A minibinder for NrdH-redoxin, one side chain at a time

Our target is NrdH-redoxin, a small bacterial redox protein. The site we are looking at centers on one of its helices and takes in the loop and strand that follow, along with part of another helix. Every structure and outcome here is a computed prediction, and nothing has been measured in an assay.

Here is the target: MSEDHEGVVVHWRPMCPYCMKLRVKLAFTRLRHTRVDIWRDPEAAAFVRSVADGKETVPTVTVAGRALVDPSLRQLRETIEAHAPHLLSRT

And here is our starting design, a minibinder of 72 residues: GNMSPSDAMYVFHMNAANEMEGEEGVIAKAFLIKLHKMKTKEEKYAFVKEFAAKLEDPESSVEFLNMIVDAQ

Backbone model:
Amino acid sequence: MSEDHEGVVVHWRPMCPYCMKLRVKLAFTRLRHTRVDIWRDPEAAAFVRSVADGKETVPTVTVAGRALVDPSLRQLRETIEAHAPHLLSRT
Amino acid sequence: GNMSPSDAMYVFHMNAANEMEGEEGVIAKAFLIKLHKMKTKEEKYAFVKEFAAKLEDPESSVEFLNMIVDAQ
């Protein structure tokens, strides 16, 4: 289970091209996030399976109690704007 | 002849940056081009610090951008 339900948590694994692309994009957006390697965290892997039809589909991003399976950056931003806009503020 | 590992990572990062829209995409590409011209990690880390100092949250920005340096 991710350790910060209120923030943006990116579930990923090694050798995942989509995970790597999202990581690069997030680096330039300055959106605060934590990353969880599901290959090293069995509870995180189980969580991903619970929201992705029993599969360990990554990247899977959680924010404000919502799980987004393989989201675009646009979809992630829209979810944050709608449900946790304070995460876009740095003040 | 093929690309060096560093050149391959540069191309991968540029490909991701090209998928970004707007000003963030322009900034990302400019940053990656300058970073790739540098020869040492010490030089690259200094550049990241300098680049991030112009942003609203420099400390957080340095953390994220050093990931890019470490991948190269």

The target's helix offers a nonpolar patch made of M20, V24, A27 and F28, with lysines and arginines around it. At the outset, binder residues M20, A28, F31, L32 and L65 gather around target F28, while binder E19, E21 and E24 form salt bridges nearby. Each candidate makes a change to the best design so far, which we call the working design, and is compared with it.

We begin with F31L, in the binder's second helix, which performs about the same in silico as the start. Leucine rests against target F28 as phenylalanine does, so this contact seems not to need an aromatic ring. New contacts appear from binder D57 to target R32 and from binder I68 to target F28, with no clear benefit. We keep F31.

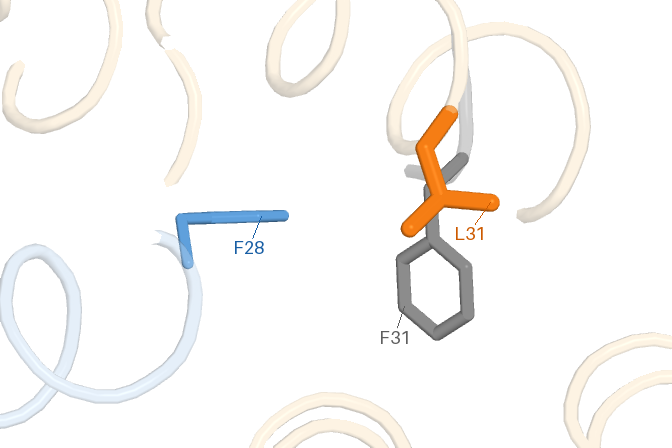
F31L is shown beside target F28, with the old side chain in gray, the new one in orange and the target's residues in blue. Throughout, dashed lines are the polar contacts of just the one model drawn; the text follows the consensus of the predictions, so the two can differ.

Next comes F64E, in the fourth helix, and it outperforms the start in silico by a wide margin. The phenylalanine touches only target A27. Glutamate keeps that contact, lies against target H33 and hydrogen bonds to it, and forms a salt bridge with target R35. Elsewhere, binder D57, L65 and I68 pick up target R32, A27 and F28, respectively. The likely lesson is that position 64 faces the polar rim of the site, whose hydrogen-bonding groups a phenyl ring cannot satisfy. This becomes the working design.

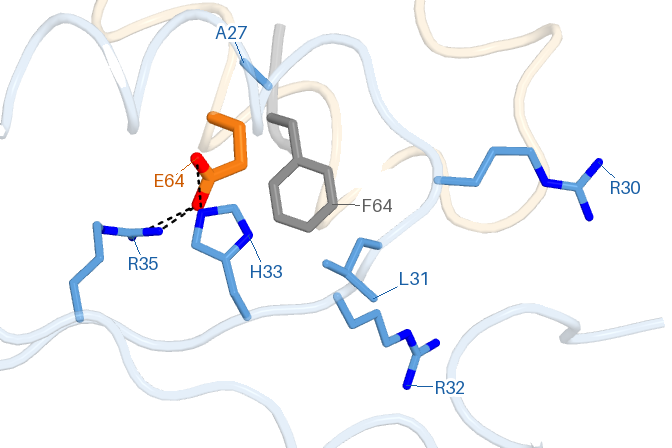
F64E is shown with target A27, H33, R35 and neighboring loop residues.

D57Y, in the loop before the fourth helix, is computed to be strongly favorable. The aspartate's salt bridge with target R32 gives way to a tyrosine lying against target F28 and R30. Its neighbors engage too: the backbone of binder L55 hydrogen bonds to target R30, binder P58 meets the same arginine, and binder E56 pairs with target R90. Plausibly, a ring covering the edge of the nonpolar patch seats this whole loop better than an exposed charge pair does. We carry F64E+D57Y forward.

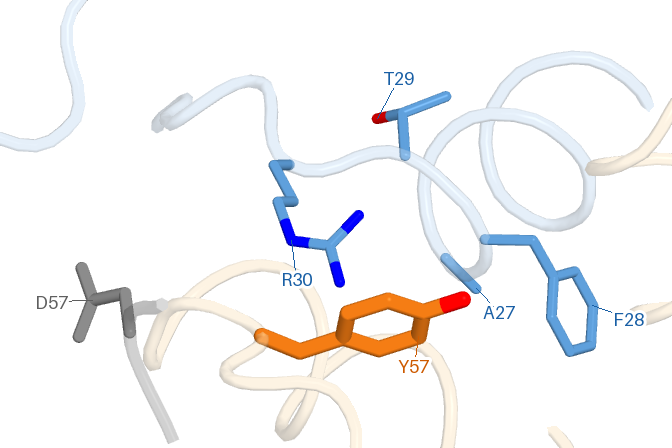
D57Y is shown with target A27, F28, T29 and R30, the old binder superimposed on the new pose.

With F51Y, in the third helix, the computed effect is neutral. Phenylalanine touches target F28, whereas tyrosine makes no lasting contact with the target. Binder L32 now reaches F28, which may compensate. F51 stays.

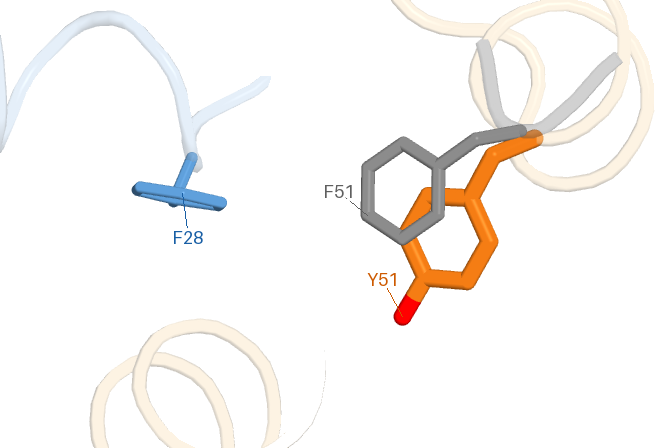
F51Y is shown near target F28.

I68V, in the fourth helix, comes out level with the working design in silico. Isoleucine sits against target V24 and F28, and the shorter valine only grazes V24. That extra packing appears dispensable, but removing it gains nothing, so we keep I68.

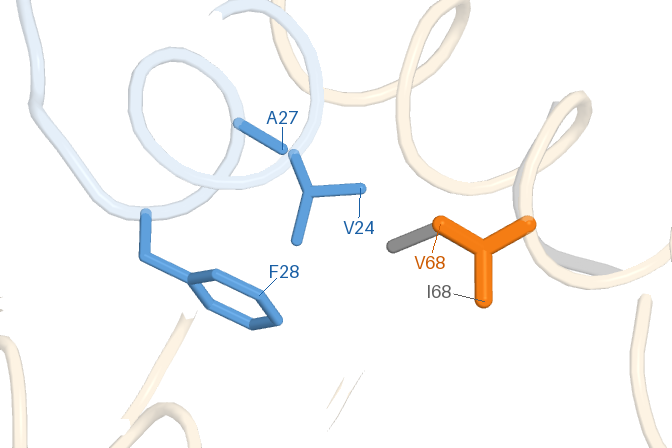
I68V is shown with target V24, A27 and F28.

The loop change P58Y makes little computed difference. Proline and tyrosine both lean on target R30 and R32, so the larger ring finds no new partner, and the proline remains.

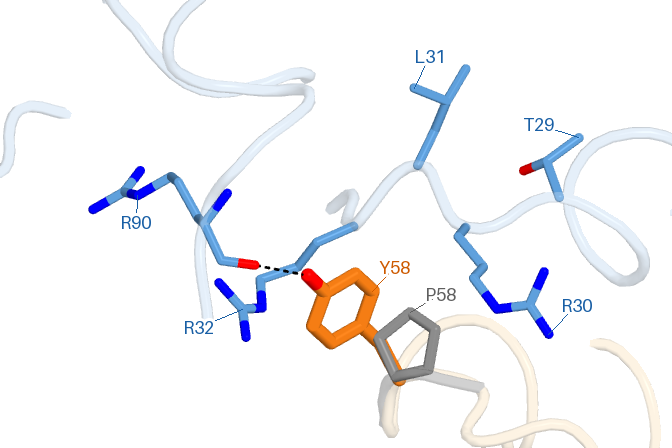
P58Y is shown with target T29 through R32, and R90.

In the first helix, E19I performs much like the working design in silico. Glutamate forms salt bridges with target K21 and K25, while isoleucine merely rests against K25. Exposed charge pairs often contribute little because water solvates the separated partners well, and that may apply here. We stay with E19.

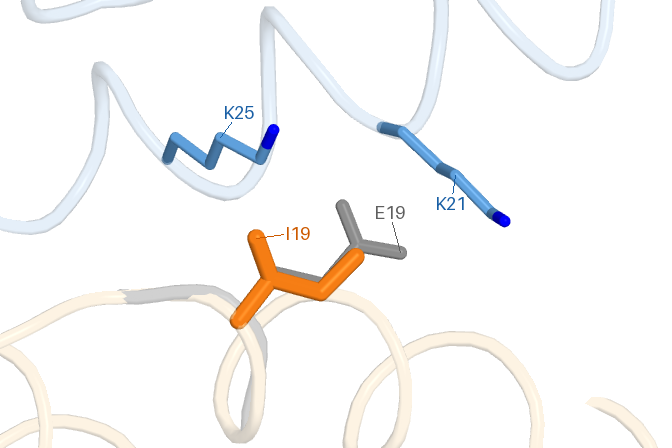
E19I is shown with target K21 and K25.

Now take A28D, in the binder's second helix, which underperforms severely in silico. The alanine sits against the ring of target F28, and aspartate holds no stable contact with the target. Binder I27, L32 and Y57 make new contacts with F28, but binder A16 loses target K21 and binder S61 loses target A27. The probable trouble is that a carboxylate is costly to bury beside a nonpolar ring, and the interface shifts in response. We keep the alanine.

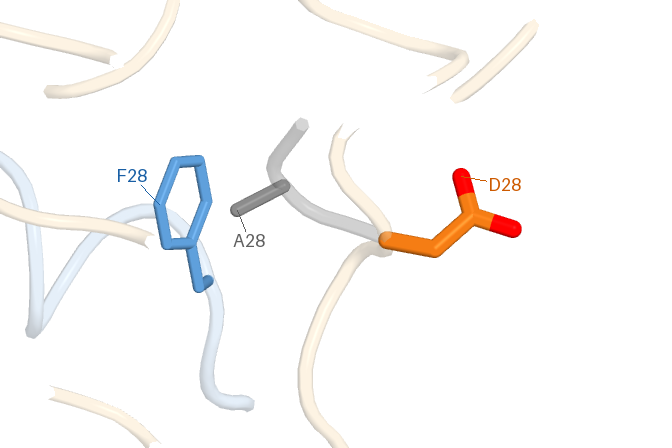
Binder change A28D is shown beside target F28.

E64N is computed to be about neutral. Asparagine gives up the salt bridges that glutamate makes with target R23 and R35 in the working design, yet it hydrogen bonds to R23 and H33 and still touches A27. Binder E56 also loses target R90. This suggests that a polar side chain can do the job at position 64 without a charge. Glutamate stays in place.

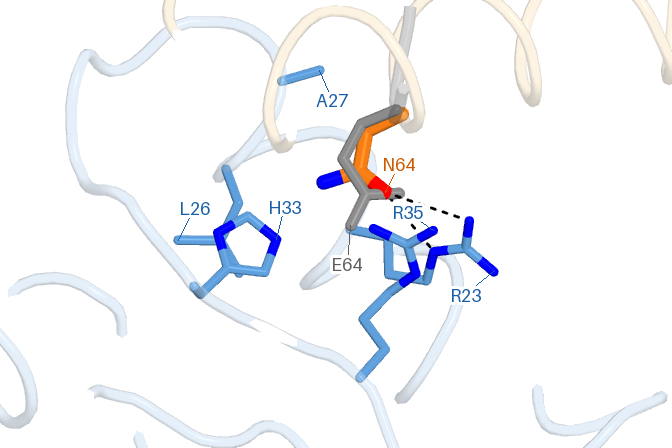
E64N is shown with target R23, A27, H33 and R35.

One helical turn earlier, S61N neither outperforms nor underperforms in silico to any clear degree. Asparagine keeps serine's contact with target A27 and adds a hydrogen bond to that residue's backbone, while binder E56 trades its salt bridge with target R90 for a backbone hydrogen bond to R30. The new bonds may only repay those given up, including bonds to water. We retain S61.

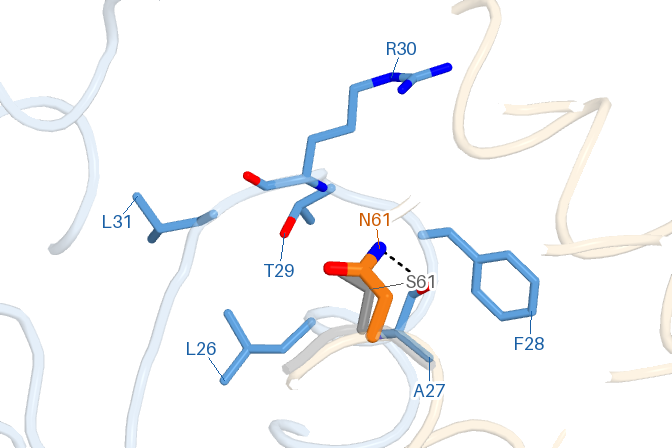
S61N is shown with target L26 through L31.

The candidate E64W is computed to be strongly unfavorable. Tryptophan still lies against target R23, H33 and R35 and even hydrogen bonds to H33, but the salt bridges and the contact with A27 are gone. Binder M67 gains target W12, while binder M20 comes away from target F28. A hydrogen bond to H33 is evidently not enough, and we can infer that a bulky, mostly nonpolar ring fits this rim poorly. The change is dropped.

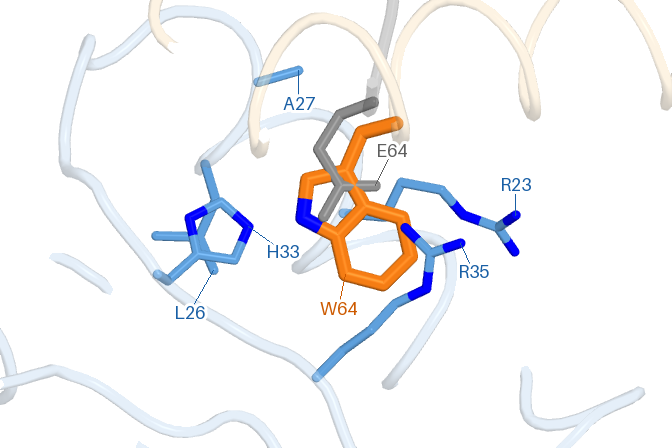
E64W is shown among target R23, A27, H33 and R35.

At the end of the third helix, L55F leaves the computed performance essentially unchanged. Either residue hydrogen bonds to target R30 through its backbone, and the ring adds no contact. The working design is unaltered.

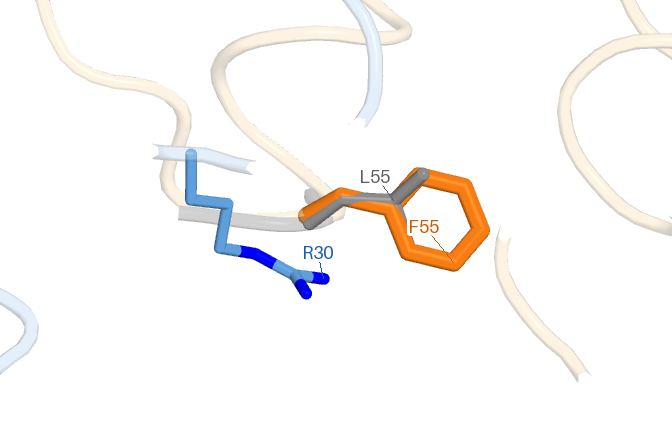
L55F is shown near target R30.

Next door in the loop, E56Y roughly ties with the working design in silico. The salt bridge to target R90 disappears, tyrosine only brushes target R30, and binder M67 loses target R23. These losses seem to matter little, and we keep E56.

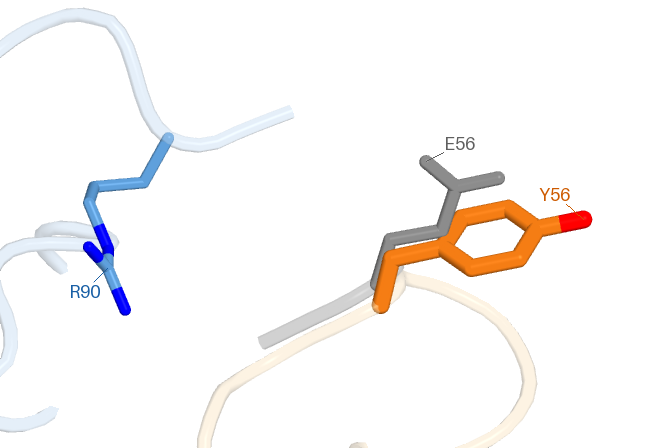
E56Y is shown with target R90.

For E21Q, in the loop after the first helix, the computed result is neutral. Glutamate pairs with target R74, whereas glutamine finds no regular partner, so this outlying salt bridge appears to contribute little. E21 remains.

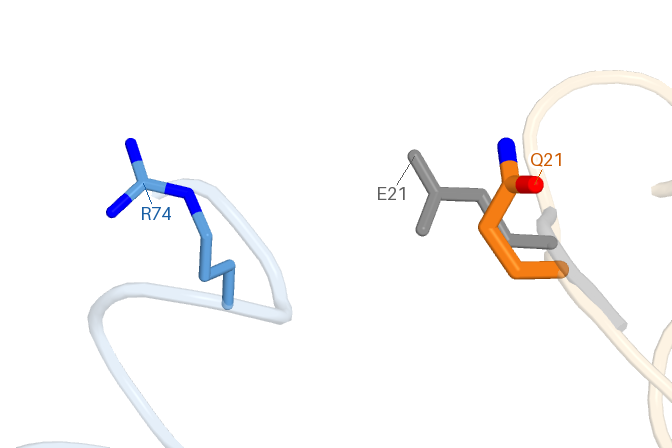
E21Q is shown with target R74.

E56K reverses a charge, and it performs on a par with the working design in silico. The pairing with target R90 is lost, and lysine makes only glancing contact with target R30. Together with the tyrosine variant, this points to a tolerant position. We leave it as glutamate.

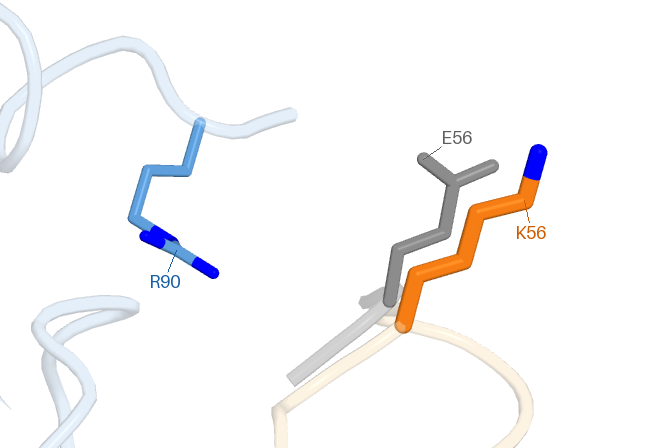
E56K is shown with target R90.

E64I underperforms the working design in silico. Isoleucine keeps contact with target R23 and A27, but it no longer reaches H33 or R35, and its side chain can form neither hydrogen bonds nor salt bridges. Binder M67 loses target R23, while binder Y57 gains target T29. Glutamate and asparagine thus fare better here than phenylalanine, tryptophan or isoleucine, which suggests a preference for a polar side chain of moderate size. We keep E64.

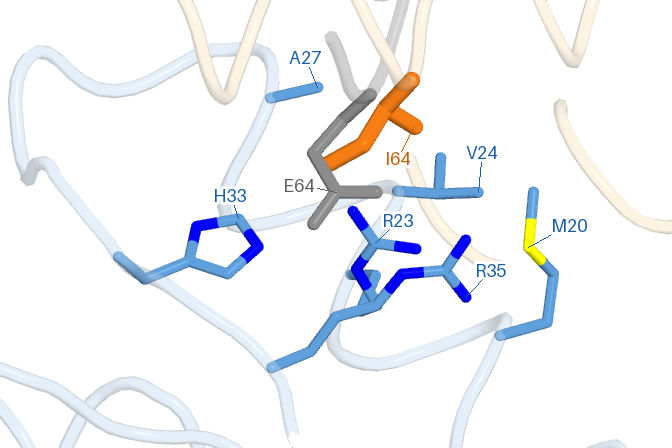
E64I is shown with target R23, A27, H33, R35 and their neighbors.

L55R is computed to be favorable. Like leucine, arginine hydrogen bonds through its backbone to target R30, and no new partner appears, so the contacts do not explain the gain. The change joins the working design.

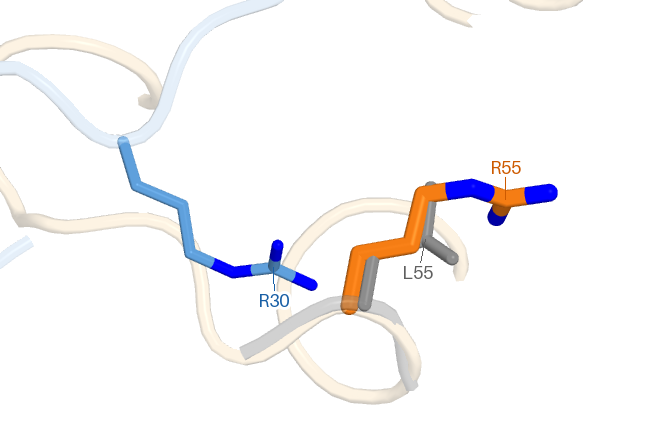
L55R is shown near target R30.

Against that design, E63D in the fourth helix is about even in silico. The shorter aspartate still touches target R35 and preserves the salt bridge, so either length seems to serve. E63 stays.

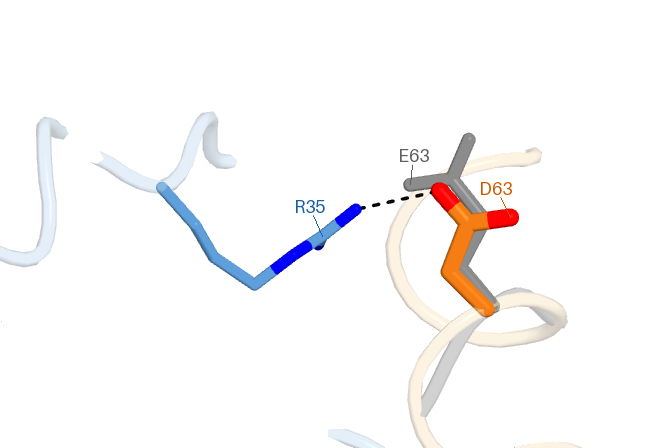
E63D is shown beside target R35.

V26A, in the second helix, has no appreciable computed effect. Neither valine nor alanine is in sustained contact with the target, and we keep the valine.

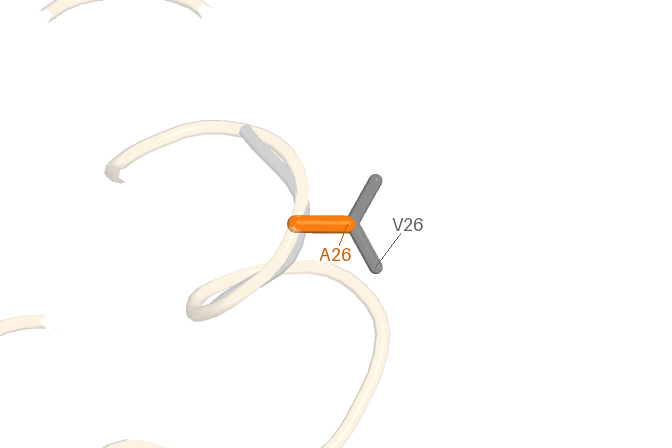
V26A is shown on the binder, with no target residue close enough to draw.

The best design of the series is therefore L55R+D57Y+F64E. It far outperforms the start in silico, and its interface is predicted with confidence.

Its sequence is: GNMSPSDAMYVFHMNAANEMEGEEGVIAKAFLIKLHKMKTKEEKYAFVKEFAAKREYPESSVEELNMIVDAQ

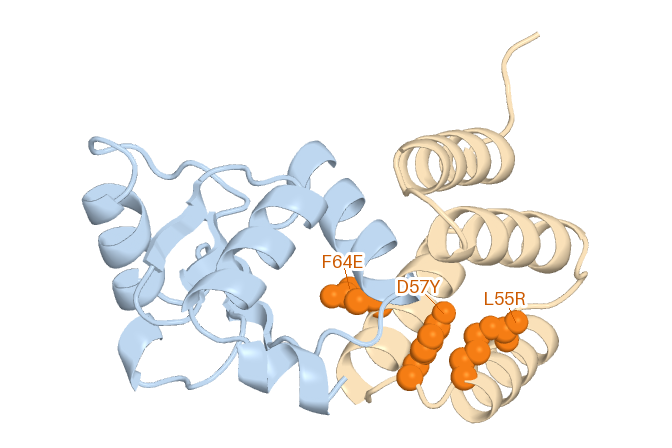
The whole final complex is shown with the target in pale blue, the binder in pale orange and the side chains that differ from the start as orange spheres.

So what does this target want from a binder? The predictions favor a nonpolar pocket around target F28, built here from binder M20, A28, F31, F51, Y57, L65 and I68, with binder F12, H13 and A16 covering the earlier turns of the target's helix. Conservative changes at binder positions 31, 51 and 68 are tolerated. At binder position 28, a small nonpolar alanine is strongly favored over aspartate, and at 57, so is a tyrosine that reaches target F28 and R30.

At the rim formed by target R23, H33 and R35, the predictions favor a moderately sized hydrogen-bonding side chain at binder position 64, either glutamate or asparagine. They also favor arginine at binder position 55, for reasons the contacts leave open. The outlying salt bridges from binder positions 19, 21 and 56 can each be given up with little predicted cost to binding. What the predictions tell us to avoid is an acidic group pressed against target F28, and a bulky or greasy side chain facing that polar rim.